Our target is glutathione-specific gamma-glutamylcyclotransferase, an enzyme that breaks down glutathione. The site is a patch where strands and loops lie beside a short acidic stretch, and the binder is a helical miniprotein of 72 residues. Every structure and outcome you will meet is computed, and none comes from an experiment.

Here is the target sequence: MTKKIFGYGSLMNLQSLKKTVPDAKSIFPALLKNYIRVFETESSTRLSKQNTSICVLNIRENQNAFVNGICFEVSENFFNDLLKREGAYELKEITITSLITEKDFSAFVFVDKFNKNQEFLFDDPAQMDYLQICIDGAKDFGEDFYQMFLETTFIDDCKLKDVCELKGML

And here is the starting binder: MSKLERLRESFQRLEDAAEAAGGDPEEFKRRAAEVVASDPDVGKLAASILLLQGSDELRERYGEALEQILAQ

Co-folded model of the target and the binder:
């Protein structure tokens, strides 16, 4: 049996995803309505140069927002590896909408309830590497998908697009 | 034209090819292969999406042809 997973962060990067789930398939761009994407979660595996956890992406319910992402299927053989990669995130069943057909699909998404106090580490190489992984994943689906990612992702209540422009990161 | 717009366009052209093929899988395969070749960056992805999300009738009639195109 396979599971449909909606990836909204580093899981959108197919090169990164396939390191954990080499059999990932049935890939399509999708929209998750009524959620907002935010940098707030303490990484379980990625460390700063000071040996503290970097900040990774989470989503929260928000009726005025949406999140673009990538849906893919994972086999039971690699599902446990994916759970290990996602650490303390919990699976939640949600409805996504295909950006190609506008059809709705049931899928699972990883949501963090407990580790939501992490700050984005602007000057840290591992932090910036994580951000670049997410950006590269979004860019692989085109400029409008990437612009949507930048417009719907937040650091400290500021759009990622605005933060990147202010800091000269893009 | 953005990659997402090109993907939607390729998807629509594959659906148009299915309608034009009149139930003939070999004619569909010929037309669909032209769509994929015209935009290689998104063509196979559009074909994969049609196989997953297309109508039951389209998948029943043309699923094998789509799988053959994706295997190339």
């Amino acid at each position: 049996m396979t599971k449909k997973i909606f990836g909204y962060g580093s899981l959108m990067n197919l090169q990164s995803l396939k390191k954990t789930v080499p059999d990932a398939k049935s890939i399509f761009p999708a929209l998750l309505k009524n959620y907002i994407r935010v940098f707030e979660t303490e990484s379980s595996t990625r460390l700063s140069k000071q040996n503290t956890s970097i900040c990774v992406l989470n989503i929260r319910e928000n009726q005025n927002a949406f999140v673009n992402g990538i849906c893919f299927e994972v086999s039971e053989n690699f599902f446990n590896d994916l759970l290990k990669r996602e650490g303390a995130y919990e699976l939640k069943e949600i409805t996504i909408t295909s950006l190609i057909t506008e059809k709705d699909f049931s899928a699972f998404v990883f949501v963090d309830k407990f580790n939501k106090n992490q700050e984005f580490l602007f000057d840290d190489p591992a932090q910036m590497d994580y951000l670049q992984i997410c950006i590269d994943g979004a860019k692989d689906f085109g400029e409008d998908f990437y612009q949507m990612f930048l417009e719907t992702t937040f650091i400290d209540d500021c759009k990622l697009k605005d933060v990147c422009e202010l800091k000269g990161m893009l | 034209m953005s990659k997402l717009e090109r993907l939607r366009e390729s998807f629509q052209r594959l659906e148009d090819a299915a309608e034009a093929a009149g139930g003939d899988p070999e004619e569909f395969k010929r037309r669909a292969a032209e769509v994929v070749a015209s935009d290689p960056d998104v063509g196979k992805l559009a074909a994969s999406i049609l196989l997953l999300q297309g109508s039951d009738e389209l998948r029943e009639r043309y699923g094998e042809a789509l799988e053959q195109i994706l295997a190339q």

Near the binder's N-terminus, Ser2, Lys3 and Leu4 meet the target's Asp140, Phe141 and Asp144. Along its first helix, Leu7, Arg8 and Phe11 gather around target Ile100. Its third helix brings Ile49 against Phe28 and Ile100, Leu52 against Ser26, and Gln53 against Ser98, Thr101, Lys103 and Phe105. Each step is compared with the best design so far, which we call the reference. Swaps are always in the binder, and the residues they touch are the target's.

We begin with Leu7→Val + Arg8→Leu, which is predicted to be harmful. In the reference, Leu7 rests on Pro29 and Ile100, while Arg8 lies against Ile100 and hydrogen-bonds to the Leu99 backbone. The variant cannot be placed reliably on the target. Valine has less reach and a leucine side chain cannot hydrogen-bond, so either swap could be responsible.

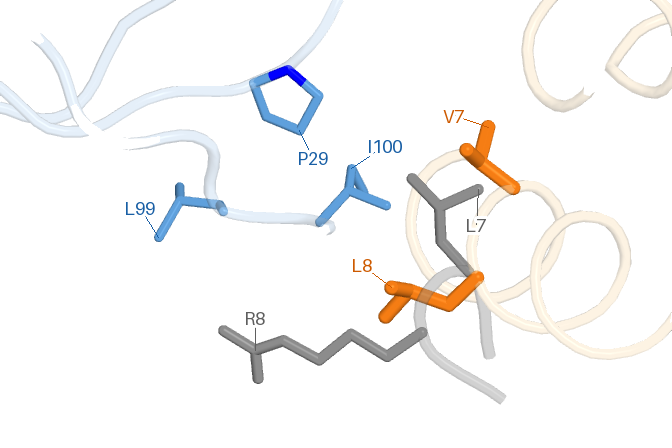
Leu7→Val + Arg8→Leu near target Pro29, Leu99 and Ile100, with old side chains in gray, new ones in orange and target residues in blue. Each close-up shows one of several predicted models, with close polar atoms joined by dashes; a bond that most other predictions lack is treated as absent in the text.

Lys3→Gln is disfavored by the calculation. Lysine hydrogen-bonds to the Asp140 backbone and leans on Asp140 and Phe141, but with glutamine no dependable binding mode emerges. Glutamine can still donate a hydrogen bond, so what it lacks may be length or positive charge.

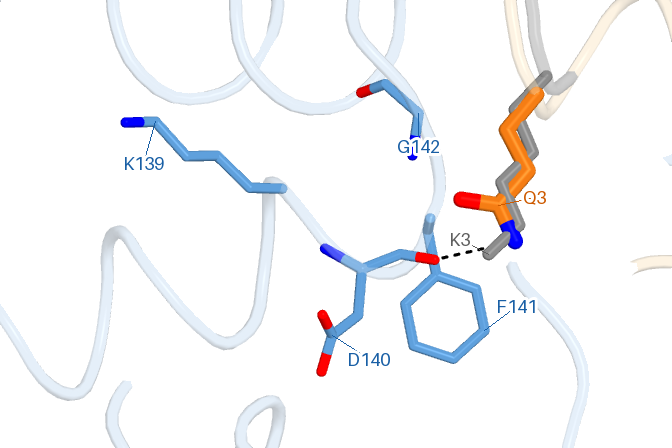
Lys3→Gln beside target Asp140 and Phe141.

At the same position, Lys3→Glu is inferior by the score. The binder's placement is again uncertain. Glutamate cannot donate lysine's hydrogen bond and would bring negative charge toward Asp140, though the result with neutral glutamine suggests that repulsion is not the whole story.

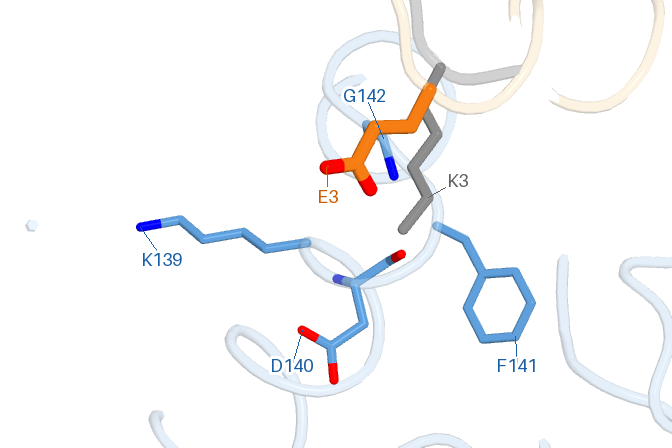
Lys3→Glu beside target Asp140 and Phe141.

The calculation disfavors Leu4→Thr + Leu7→Phe. The two leucines cover Asp144, Pro29 and Ile100, and their replacements leave no trustworthy complex to inspect. Threonine may offer too little surface, or phenylalanine too much bulk.

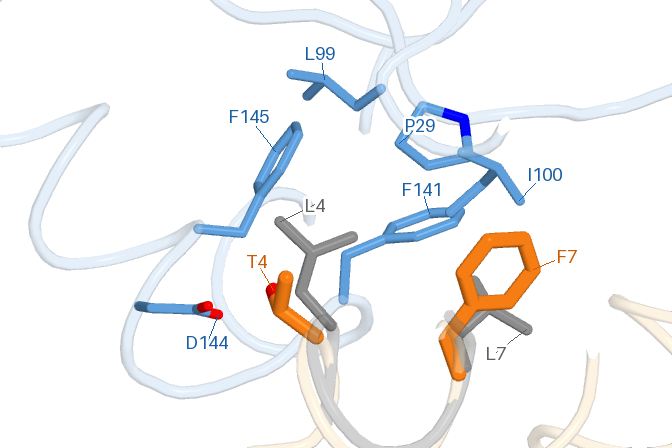
Leu4→Thr + Leu7→Phe laid onto the earlier design's pose, near target Pro29, Ile100 and Asp144.

Next comes Leu4→Lys, a swap predicted to be harmful. Leu4 touches Asp144, so you might expect a salt bridge from lysine, yet the model finds no convincing arrangement. Perhaps nearby Pro29 and Phe141 make this a better home for a hydrocarbon side chain.

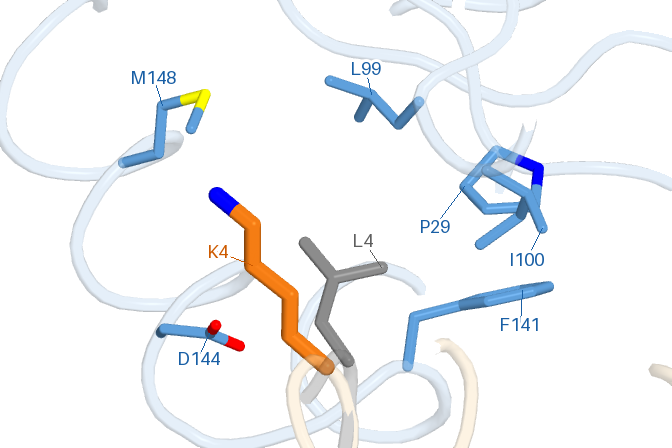
Leu4→Lys laid onto the earlier design's pose, near target Pro29, Phe141 and Asp144.

Phe11→Leu is inferior by the score. The phenyl ring lies on Ile100 and Thr101, and with leucine the docking becomes unreliable. Both residues are hydrophobic, which hints that shape matters here.

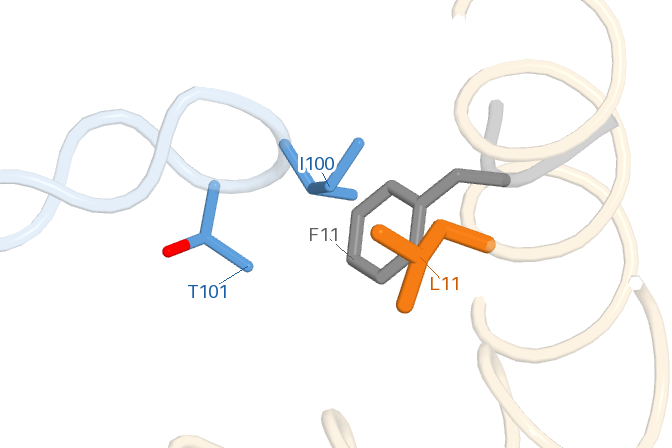
Phe11→Leu beside target Ile100 and Thr101.

Phe11→His is favored by the calculation and becomes the reference. Histidine touches the same Ile100 and Thr101, so the contacts alone do not explain the gain. It may be that histidine keeps the flat ring that leucine lacks, while its polarity suits the threonine neighbor.

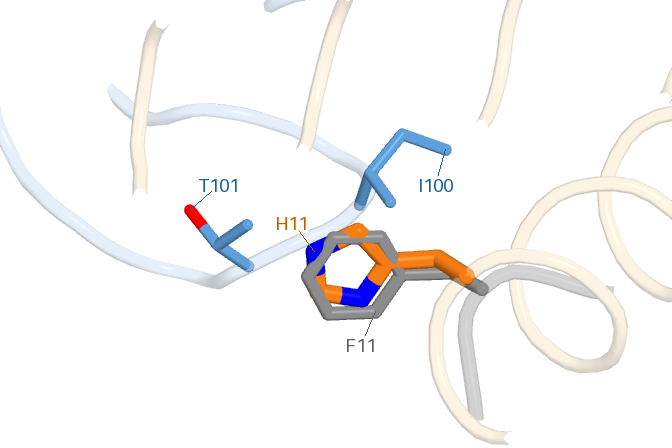
Phe11→His beside target Ile100 and Thr101.

In the loop after the third helix, Ser55→Tyr is predicted to be harmful. Serine only grazes Lys103, and tyrosine finds no lasting partner. Binder Leu52 also loses a contact it has with Phe28 in the reference, so the large ring may disturb the neighboring helix.

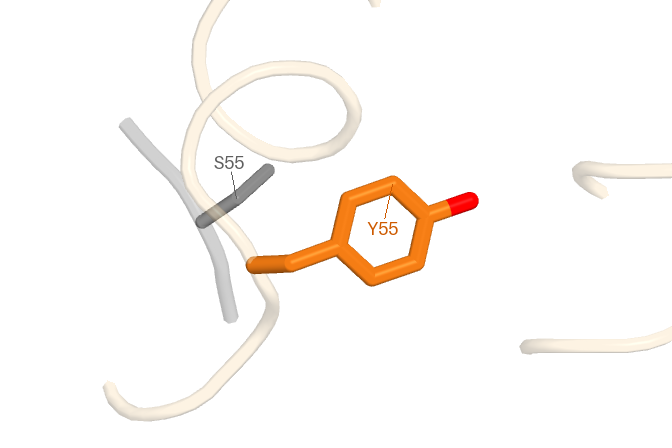
Ser55→Tyr, with no target residue close enough to be drawn.

Arg8→Leu + Gly54→Arg is strongly disfavored by the calculation. The pair removes arginine's hydrogen-bonding group from beside Leu99 and replaces a flexible glycine that just brushes Lys103. No credible complex results. We have seen Arg8→Leu in an unfavorable pair before, but a new positive charge near Lys103 could also contribute.

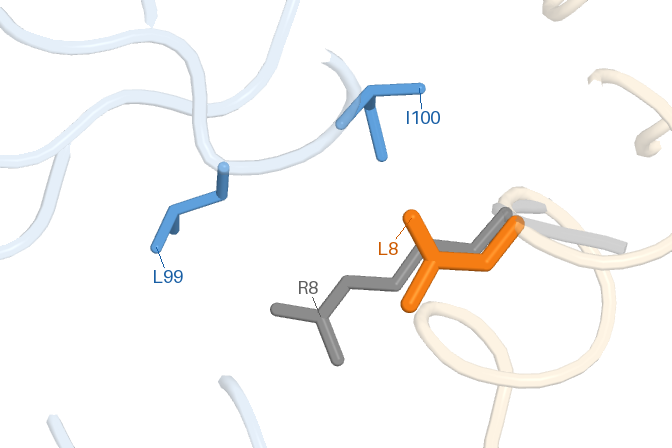
Arg8→Leu laid onto the earlier design's pose, near target Leu99 and Ile100.

By the score, Ile49→Val is inferior. Isoleucine spans Phe28 and Ile100, whereas valine, one carbon smaller, touches only Ile100. That carbon seems to supply the reach to the aromatic ring.

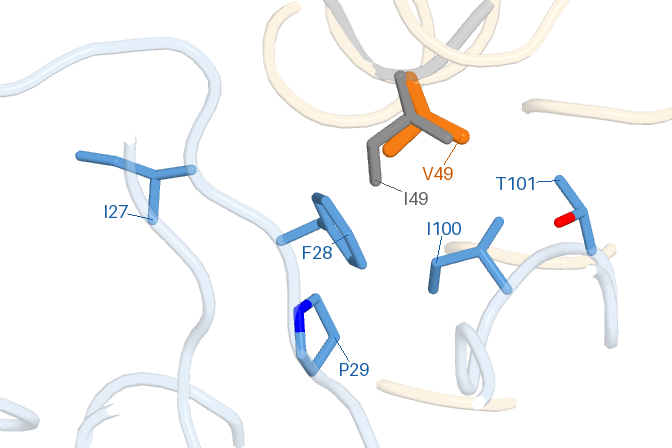
Ile49→Val near target Phe28 and Ile100.

Now take Ile49→Phe + Gln53→Tyr, predicted to be very harmful. Gln53 hydrogen-bonds to Ser98 and Thr101, makes a backbone hydrogen bond with Lys103, and sits against Thr101 and Phe105. With aromatic rings here and at position 49, the binder has no well-defined seat. Crowding is plausible, as is the loss of glutamine's amide.

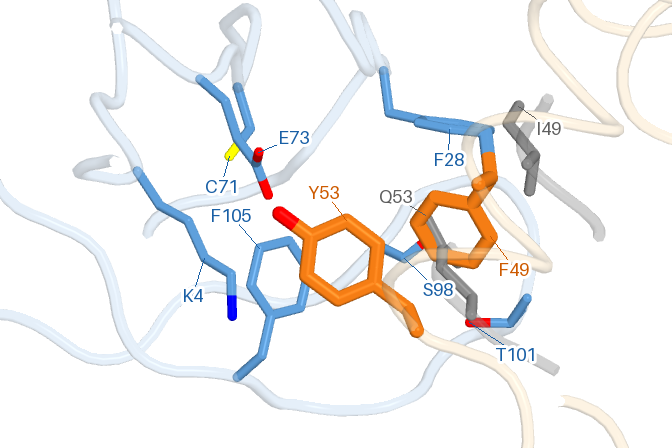
Ile49→Phe + Gln53→Tyr near target Phe28, Ser98, Thr101 and Phe105.

Ser2→Asp is far superior by the score, and we carry it forward. Serine hydrogen-bonds to Asp144, while aspartate rests against that residue and bonds to the backbone of both Glu143 and Asp144. Notice that this puts like charges close together. These target residues begin a helix, where backbone NH groups are typically exposed, and capping them with a carboxylate probably outweighs the repulsion.

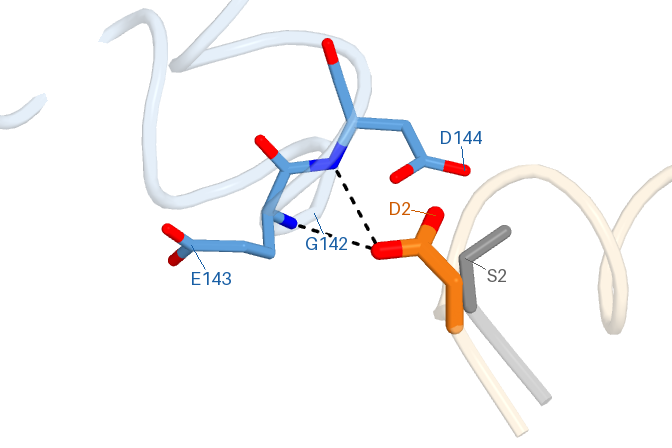
Ser2→Asp beside target Gly142, Glu143 and Asp144.

The calculation strongly disfavors Arg8→Glu. Arginine's contacts with Leu99 and Ile100 give way to an unresolved binding mode. Like the leucine tried earlier, glutamate is shorter and cannot donate a side-chain hydrogen bond to a backbone carbonyl. This time the swap is alone, so we have direct evidence that position 8 matters.

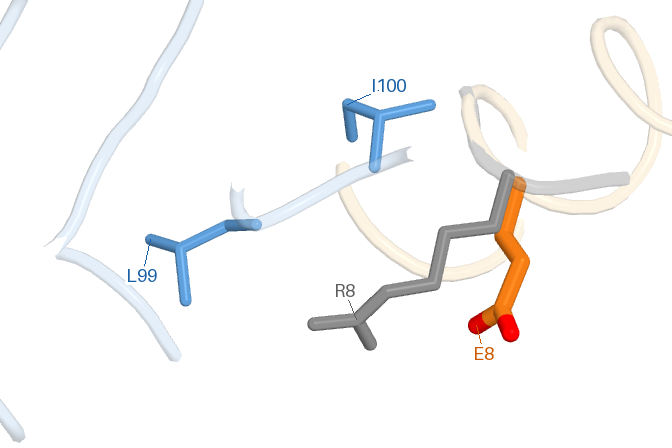
Arg8→Glu laid onto the earlier design's pose, near target Leu99 and Ile100.

Ile49→Val + Gln53→Met is far inferior by the score. The reference has both residues touching Phe28, and the variant cannot be positioned with any certainty. Valine alone already carried a cost on an earlier reference. Methionine is roughly glutamine's size but lacks its amide, so losing the bonds to Ser98 and Thr101 may add to that cost.

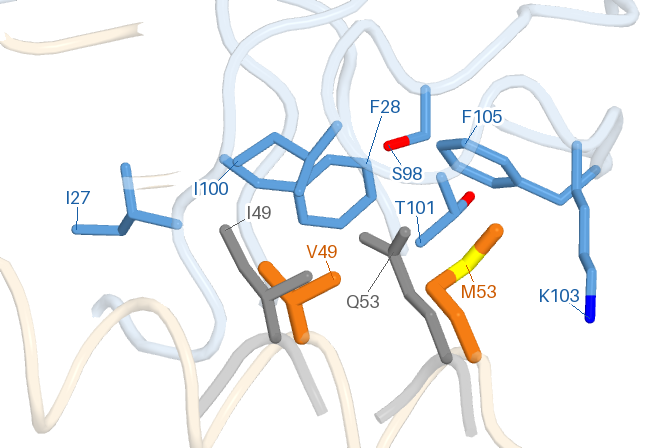
Ile49→Val + Gln53→Met near target Phe28, Ser98, Ile100 and Thr101.

Leu7→Ile + Leu52→Asn is predicted to be helpful, and the pair enters the reference. Ile7 stays on Ile100 but gives up Pro29. At position 52, simple contact with Ser26 becomes a hydrogen bond. An amide is a natural partner for serine, but neither swap is tried alone, so we cannot divide the credit.

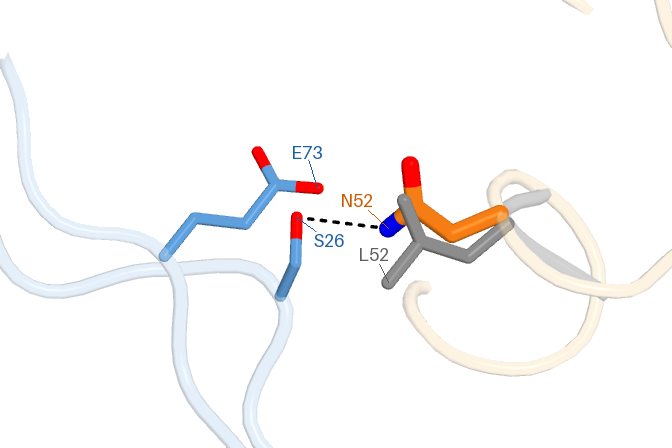
Leu52→Asn near target Ser26 and Glu73.

Lys3→Arg + Gln53→Leu is predicted to do substantial harm. By now the reference Lys3 also forms a salt bridge with Asp140. Arginine retains the backbone hydrogen bond, but loses that bridge and the packing on Asp140 and Phe141. Leu53 still touches Phe28, Thr101 and Phe105, but glutamine's hydrogen bonds are gone. Binder Asp2 gains contact with Gly142, and Leu4 a backbone bond with Phe141, which apparently cannot offset the losses.

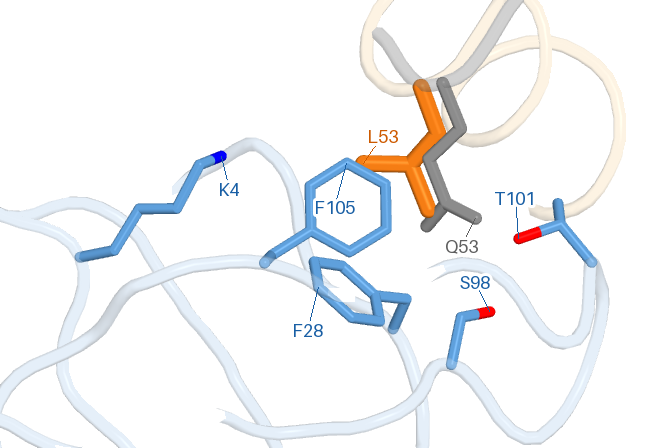
Gln53→Leu near target Phe28, Ser98, Thr101 and Phe105.

With Ile7→Val + Gln53→Val, the design is heavily disfavored by the calculation. Its position on the target is left in doubt. Valine offers Ile100 less surface at position 7, and at position 53 it has neither the length nor the polar tip that glutamine presents to Ser98 and Thr101. Both could matter.

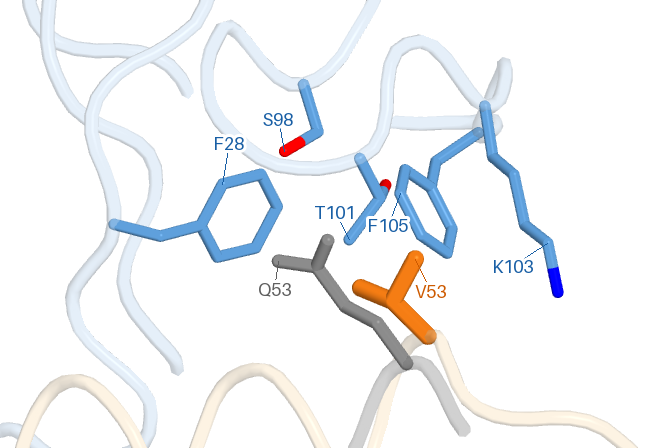
Gln53→Val near target Ser98, Thr101 and Phe105.

Lys3→Leu + Leu4→Met comes out much inferior by the score. Leu3 touches Phe141 and bonds to Asp140 backbone to backbone, but the salt bridge disappears. Leu4 now rests on Pro29, and methionine extends this to Leu99, Phe141 and Phe145, with a backbone bond to Phe141. Binder Ser48 gains a hydrogen bond to Ser26. Meanwhile Asp2 picks up Phe141 and Gly142 and moves away from Asp144's charge, losing its bonds to the Glu143 and Asp144 backbone. The added contacts seem to be worth less than the polar anchors they replace.

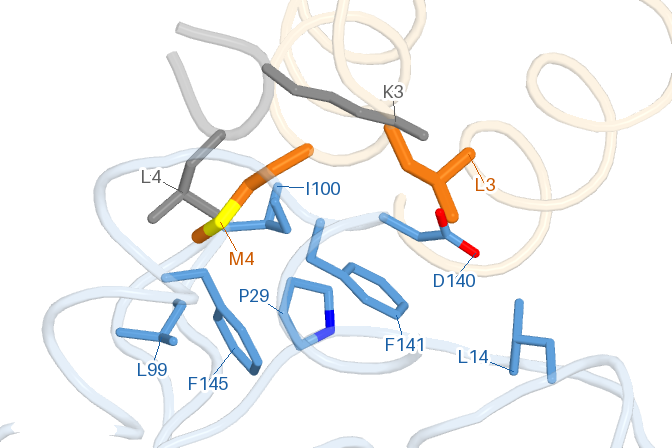
Lys3→Leu + Leu4→Met near target Pro29, Leu99, Asp140, Phe141 and Phe145.

The best design overall therefore carries Ser2→Asp + Leu7→Ile + Phe11→His + Leu52→Asn. It is far superior to the start by the score, and its interface is predicted with confidence.

Here is its sequence: MDKLERIRESHQRLEDAAEAAGGDPEEFKRRAAEVVASDPDVGKLAASILLNQGSDELRERYGEALEQILAQ

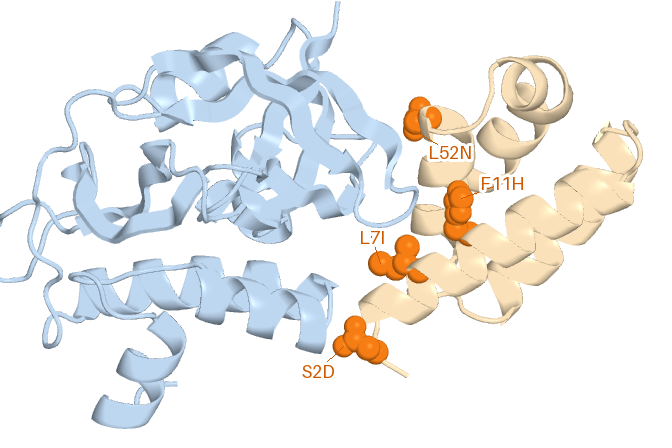
The final complex, with the target in pale blue, the binder in pale orange and the side chains that differ from the start as orange spheres.

So what does this target want? The predictions favor closely fitted packing around its Ile100 and Phe28, bordered by well-placed hydrogen bonds. For the packing, they favor isoleucine at binder position 49, a histidine ring at 11 and leucine at 4, next to Pro29. Isoleucine at 7 is favored together with asparagine at 52, which bonds to Ser26.

For the polar anchors, they favor aspartate at binder position 2 against the Glu143 and Asp144 backbone, lysine at 3 for Asp140, and arginine at 8 for the Leu99 backbone. They also favor keeping glutamine at 53 for Ser98 and Thr101, although it is only ever replaced alongside another swap.

The predictions argue against glutamate at 3 or 8, glutamine at 3, lysine at 4, leucine at 11, valine at 49 and tyrosine at 55. More broadly, they discourage trading those polar anchors for hydrophobic side chains, even when the trade brings more of the binder into contact with the target.